Researcher: The starting design is a 63-residue minibinder against a phage tail assembly chaperone from Alcaligenes.

Target: MTDKVFSVGDINTRASADRGFDLELEYPRGKPLGVFLTVLGEHSEAVESFETERADKKAEENYEALKSGGSKARSTKEVLAENLDSAVFRVTGWRGLKEEFSKELLRTFLKNNPDFVDQVIAGSRNRGNFTLA

Starting design: MSLKEKAYAYFEKYGLYFLKQYLEYRRKAEEDPDNYDYAKEARIYYRQFQYVYNDFLYMLKKL

Predicted starting complex, target first:
Amino acid sequence: MTDKVFSVGDINTRASADRGFDLELEYPRGKPLGVFLTVLGEHSEAVESFETERADKKAEENYEALKSGGSKARSTKEVLAENLDSAVFRVTGWRGLKEEFSKELLRTFLKNNPDFVDQVIAGSRNRGNFTLA
Amino acid sequence: MSLKEKAYAYFEKYGLYFLKQYLEYRRKAEEDPDNYDYAKEARIYYRQFQYVYNDFLYMLKKL
């Protein structure tokens, strides 16, 4: 048995997340549709920046509200809207649909199919989808 | 009430409530795994808890 010795440049898990992977949508669960979304990894540079910036902005707003007596938590509706925004951000392309990919069409598609939002986020968080090389 | 006391009250009001709801719906999902709605509710409550906790930590950092 021969073990290969990596160079530091051979191991780049962020680059794999930055490329994304093709997620096949299922409906119902367990039945592939033949529709594929290209999904960025949650640990990609773009997704981390997007989520961090959004989180910091919201936290600052809530802190200012706390000072004036009005801090509050997000409602279920707000959480679902933020999940939709996150899923839309993480998808960079598709195949298996007639239309050319656009973020505008994607948002409508995911809004009409809430379970696909869950599939996108779950796929983005699953490190097994973003392998080296 | 001081701003620090307001921040702790915020966490107690929302954070502990969402954590309790998450644990309850997680238990229900474990007892009835065919009811997908329980698992979905648990994930939403956990997300709400996470947001409250992150905002709380931000508030403490600013104080």
């Amino acid at each position: 048995m021969t073990d290969k010795v990596f160079s530091v440049g051979d191991i780049n898990t962020r680059a794999s997340a930055d490329r994304g992977f093709d997620l096949e949508l299922e409906y119902p669960r367990g039945k592939p549709l033949g529709v594929f979304l290209t999904v960025l990894g949650e640990h990609s540079e773009a997704v981390e920046s997007f989520e961090t910036e959004r989180a910091d902005k919201k936290a600052e707003e809530n802190y200012e509200a706390l000072k004036s007596g009005g801090s509050k938590a997000r409602s279920t509706k707000e959480v679902l809207a933020e999940n939709l925004d996150s899923a839309v951000f993480r998808v960079t392309g598709w195949r298996g649909l007639k239309e050319e990919f656009s973020k505008e069409l994607l948002r409508t598609f995911l809004k009409n199919n809430p379970d696909f939002v869950d599939q996108v986020i779950a796929g983005s968080r699953n490190r097994g989808n973003f392998t080296l090389a | 009430m001081s701003l620090k006391e307001k921040a702790y009250a915020y966490f107690e009001k929302y954070g502990l409530y969402f954590l309790k709801q998450y644990l309850e719906y997680r238990r229900k999902a474990e007892e009835d795994p065919d009811n997908y709605d329980y698992a979905k509710e648990a994930r939403i409550y956990y997300r709400q808890f996470q947001y409250v906790y992150n905002d709380f930590l931000y508030m403490l950092k600013k104080l």

How does it sit?

Modeller: Its first helix lies against target L66 and the loop from S71 to A73. Its second spans target A59 to Y63 and T76 to E82, and reaches D118. All structures and outcomes here are predictions, with no measured affinities behind them.

Researcher: The first step is K to F at position 6, where the lysine rests on target L66.

Modeller: The variant is predicted to bind far worse, with no reliable placement. A rigid ring may fit poorly where a flexible chain lay.

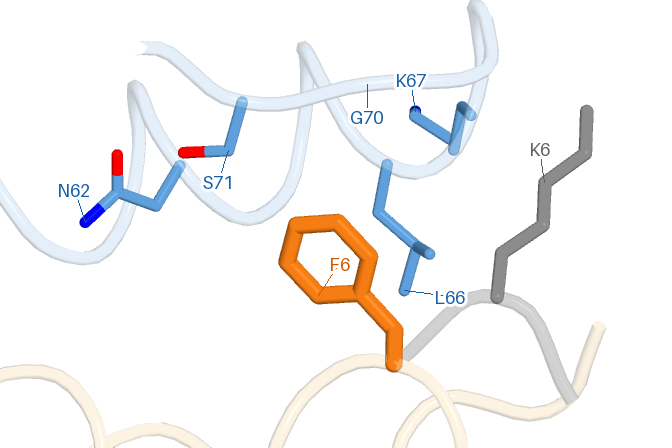
K to F at position 6 near target L66, with the old side chain gray, the new one orange and target residues blue. In every panel, a dashed line is a polar contact in that particular model; only those that persist from model to model count as bonds in the text.

Researcher: Next come Y to R at position 10 and R to K at position 47. Y10 hydrogen-bonds to target N62 and touches S71 and K72; R47 meets target V79, close to R125.

Modeller: By the score, this is far inferior, and its pose is uncertain. Arginine beside target K72 could be repelled, though either mutation may be responsible.

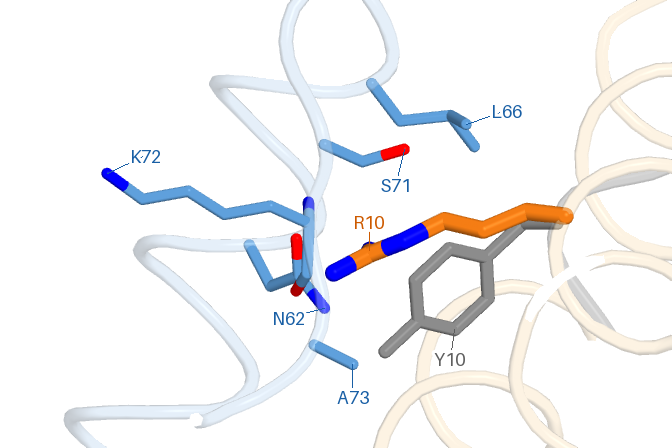
Y to R at position 10, overlaid near target N62 and K72.

Researcher: What about L to F at position 3 with Y to R at position 58? L3 touches target Y63, L66 and K67; Y58 covers target A59, E60 and Y63, hydrogen-bonding to E60.

Modeller: Predicted binding is much worse, and no dependable pose emerges. Both mutations may disturb the packing around target Y63.

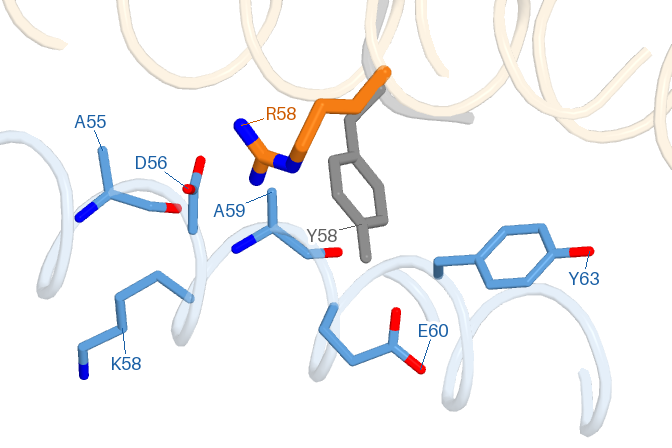
Y to R at position 58, overlaid near target E60 and Y63.

Researcher: And L to D at position 63? That terminal leucine only grazes target Y63.

Modeller: It scores as far inferior. The aspartate grazes the same residue, and binder L3 loses target L66. These small shifts don't explain so large a drop.

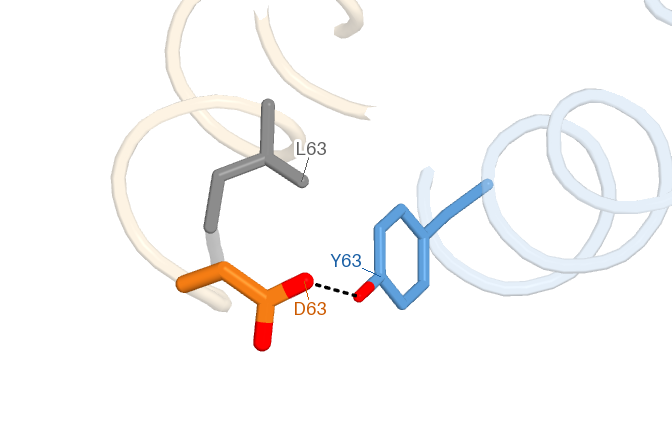
L to D at position 63 beside target Y63.

Researcher: Take K to Q at position 6, over target L66, with D to F at position 55. D55 touches target A59, hydrogen-bonds to N62 and forms a salt bridge with R74.

Modeller: The pair is predicted to bind far worse, without a clear pose. Phenylalanine can make neither polar bond, which is one plausible cause.

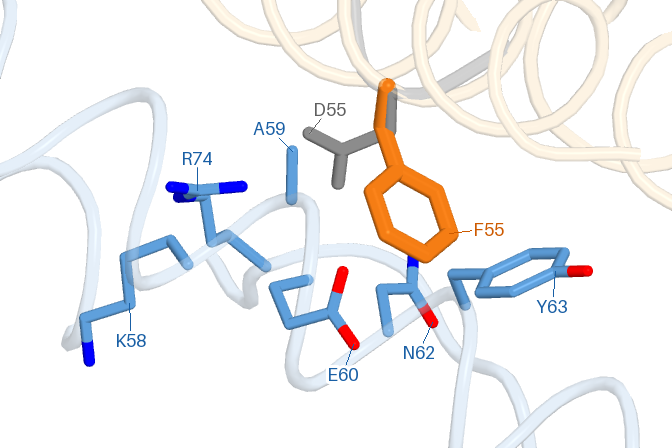
D to F at position 55, overlaid near target N62 and R74.

Researcher: Now F to A at position 18, which leans on target A73, and Y to D at position 58, over target E60.

Modeller: The result is far inferior by the score, with the placement unresolved. Both rings are gone, and aspartate may also repel target E60.

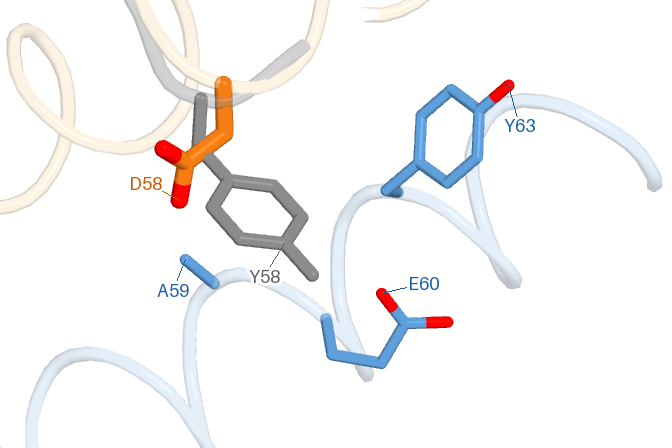
Y to D at position 58, overlaid near target E60.

Researcher: What of Y to L at position 10 and Y to S at position 14? Y10 bonds to target N62, and Y14 lies against target K72 and A73.

Modeller: They are predicted to bind much worse and give no trustworthy pose. Smaller side chains probably leave the target loop poorly covered.

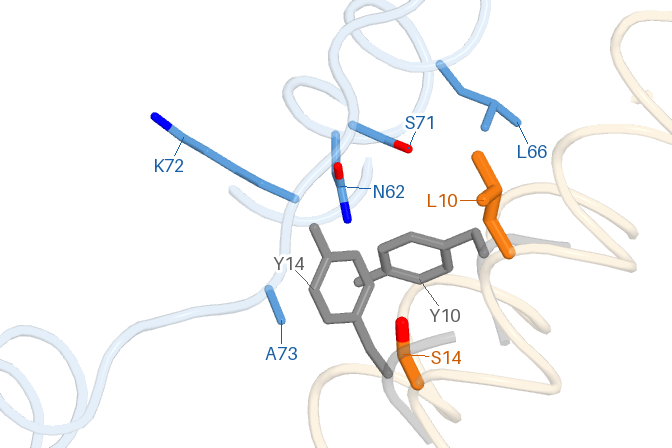
Y to L at position 10 and Y to S at position 14, overlaid near target K72 and A73.

Researcher: Consider Y to R at position 51 with Y to V at position 58. Y51 touches target R74 and V79 and hydrogen-bonds to E82; Y58 covers target A59, E60 and Y63.

Modeller: The score marks this as far inferior, and the pose is doubtful. Arginine might clash in charge with target R74, but the mutations' effects are entangled.

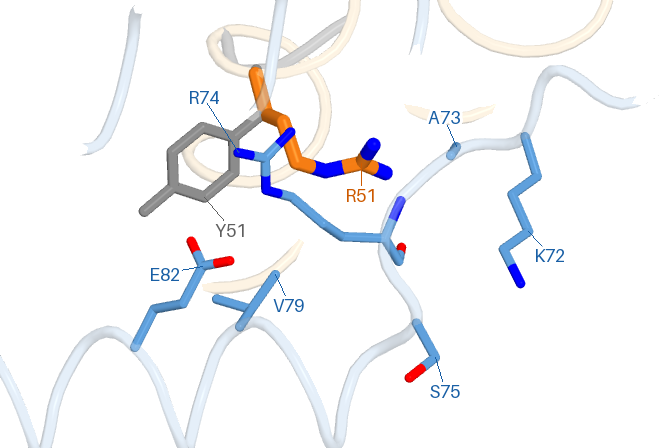
Y to R at position 51, overlaid near target R74 and E82.

Researcher: Then F to V at position 18, on target A73, and D to E at position 55, bonded to target N62 and R74?

Modeller: Far worse binding is predicted, with no settled arrangement. Glutamate keeps the charge, so its extra length or the missing ring could be responsible.

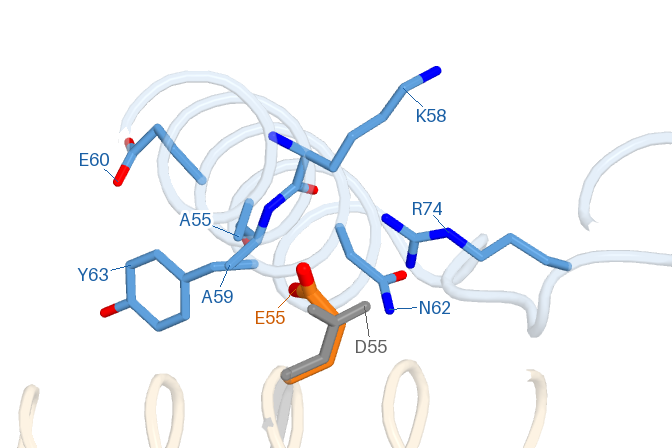
D to E at position 55, overlaid near target N62 and R74.

Researcher: This step pairs Y to A at position 10, by target N62 and K72, with Y to H at position 36, which just brushes target D115 and D118.

Modeller: It is far inferior by the score and cannot be placed reliably. Y10 had more contact to lose, making it the likelier cause.

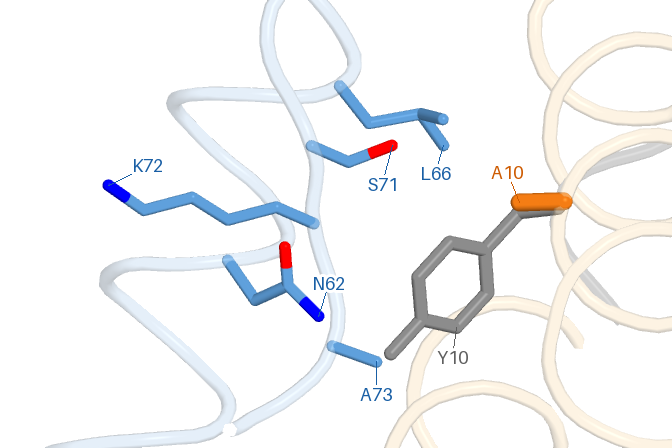
Y to A at position 10, overlaid near target N62 and K72.

Researcher: What does Y to V at position 58 do alone, given that ring's contacts with target A59, E60 and Y63?

Modeller: It is predicted to bind worse. Valine reaches only target A59. Binder R47 gains a salt bridge to target E51 and binder K62 settles against target E60, apparently too little to replace the ring and its hydrogen bond.

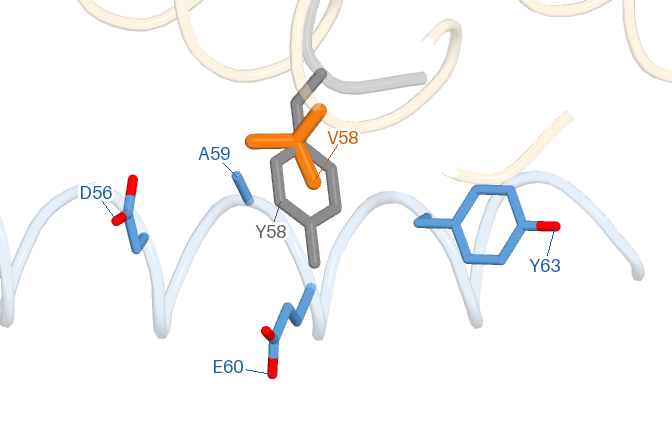
Y to V at position 58 near target A59, E60 and Y63.

Researcher: How about K to Y at position 6 and A to W at position 7? K6 rests on target L66, which A7 hardly reaches.

Modeller: The combination scores as far inferior and lacks a credible pose. Neighbouring large rings may crowd this spot.

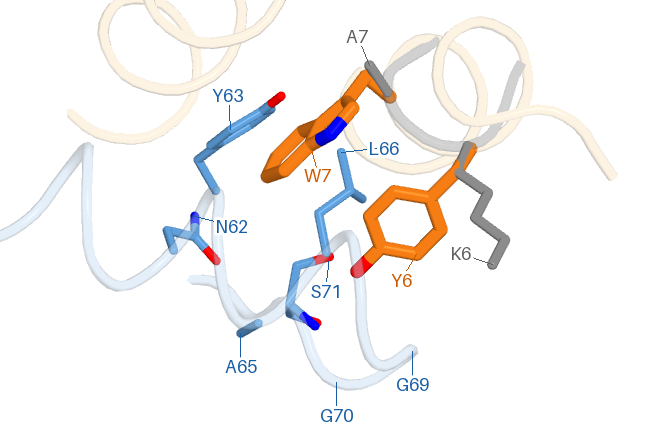
K to Y at position 6 and A to W at position 7, overlaid near target L66.

Researcher: Next are L to M at position 3, against target Y63, L66 and K67, and I to Y at position 44, against target T76 and L80.

Modeller: Binding is predicted to be much worse, with the pose uncertain. Tyrosine may be too bulky there, though methionine could contribute.

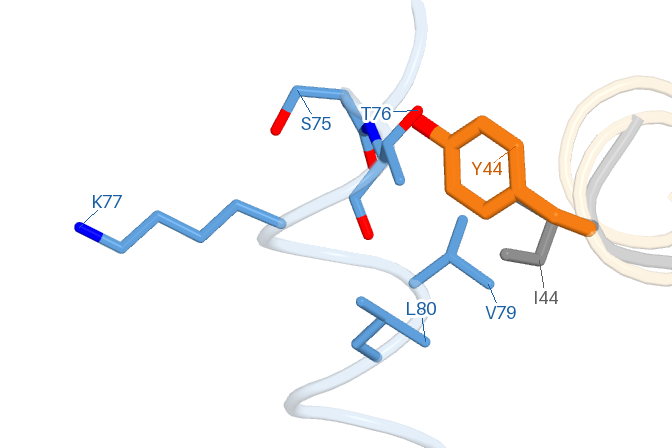
I to Y at position 44, overlaid near target T76 and L80.

Researcher: And N to Y at position 54, where asparagine has no consistent target contact?

Modeller: This is predicted to bind better and becomes the current lead. Tyrosine lies on target A55 and A59 and hydrogen-bonds to D56. Those small alanines probably leave room for a ring to extend the interface.

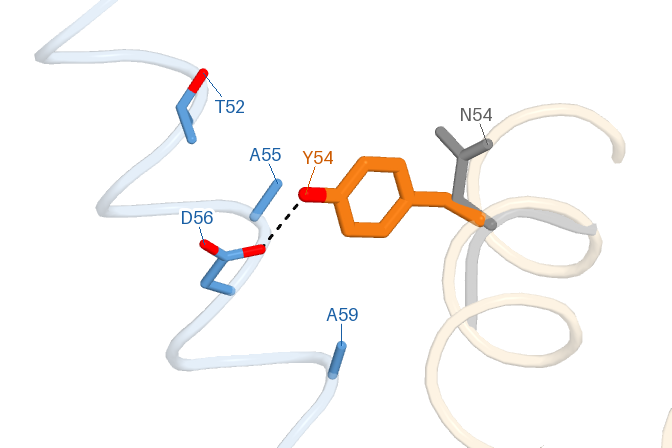
N to Y at position 54 near target A55, D56 and A59.

Researcher: On that lead come R to Q at position 47 and L to A at position 63. R47 touches target V79 near the positive R125; L63 skims target Y63.

Modeller: The pair is superior by the score, so both join Y54 in the current lead. Q47 keeps target V79 and hydrogen-bonds to N83, while A63 still skims target Y63. Binder K62 loses its salt bridge to target E60 but gains a backbone hydrogen bond to Y63, and binder L3 loses target L66. Relieving repulsion with target R125 may help, but neither mutation is isolated.

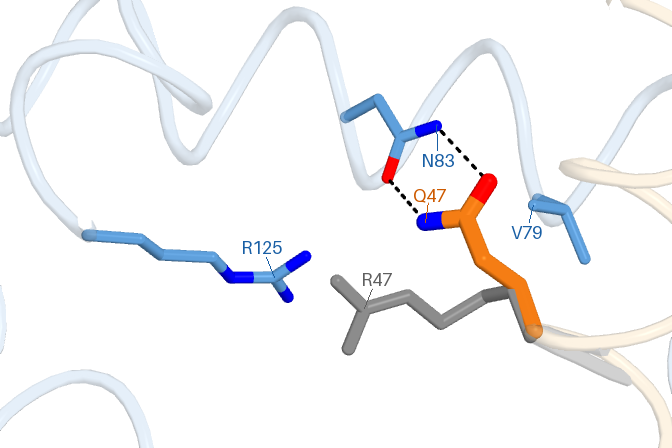
R to Q at position 47 near target V79, N83 and R125.

Researcher: What about R to W at position 43, which forms a salt bridge with target D118?

Modeller: Predicted binding is about unchanged, so R43 stays. Tryptophan lies against target R125, binder Y36 touches and hydrogen-bonds to target R29, and binder K40 meets target D118. These seem to offset the lost bridge.

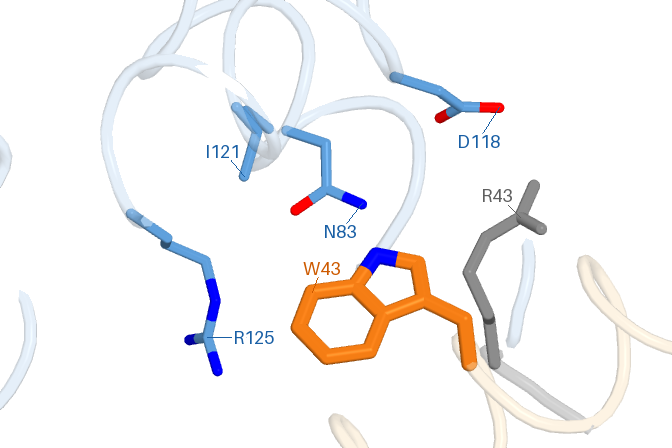
R to W at position 43 near target D118 and R125.

Researcher: And I to W at position 44, on target T76 and L80?

Modeller: It is inferior to the current lead by the score. Tryptophan adds target V79, but binder Q47 loses that contact, R43 loses its salt bridge, and Y10 loses a hydrogen bond to target K72's backbone. The bulk probably displaces the binder.

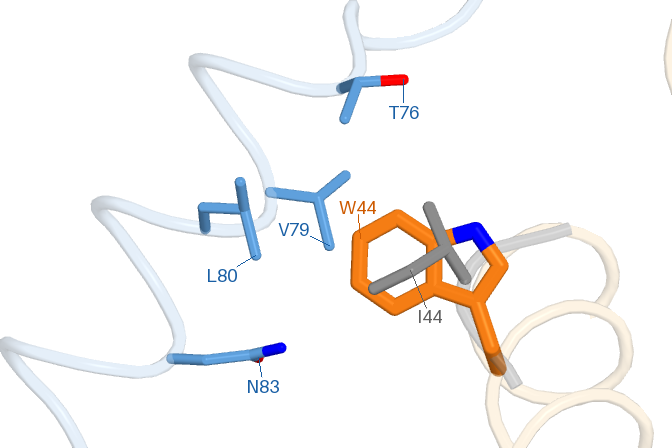
I to W at position 44 near target T76, V79 and L80.

Researcher: Take Q to M at position 47, by target V79 and N83, with M to E at position 59, against target N62, Y63 and L66.

Modeller: They are predicted to bind far worse, with no convincing pose. Burying a charge against target Y63 and L66 could be costly, as could losing the bond to N83.

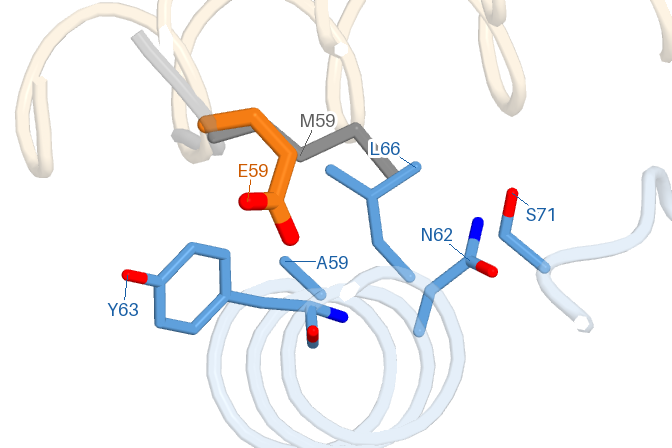
M to E at position 59, overlaid near target Y63 and L66.

Researcher: Which design is best overall?

Modeller: The one carrying Y54, Q47 and A63, predicted to bind far better than the start, with a confidently modelled interface.

Final design: MSLKEKAYAYFEKYGLYFLKQYLEYRRKAEEDPDNYDYAKEARIYYQQFQYVYYDFLYMLKKA

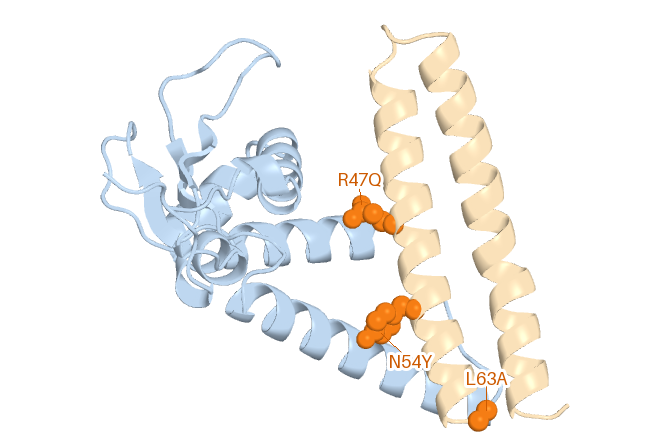
The final complex, with the target pale blue, the binder pale orange and the changed side chains as orange spheres.

Researcher: What does this target want from a binder?

Modeller: The predictions favor tyrosines at binder positions 54 and 58, covering the target helix from A55 to Y63 and bonding to its acidic residues. They also favor flexible K6 on target L66 and compact I44 on target T76 and L80.

Evidence from paired mutations is less certain. It supports binder Y10, Y14 and F18 along the target loop, Y51 and short, acidic D55 around target R74, hydrophobic L3 and M59 by target Y63, and neutral, polar Q47 beside target N83. Position 43 accepts arginine or tryptophan.

The predictions discourage rings at binder positions 6 and 44, shrinking the interface aromatics, and acidic residues at 63 or, less certainly, 59.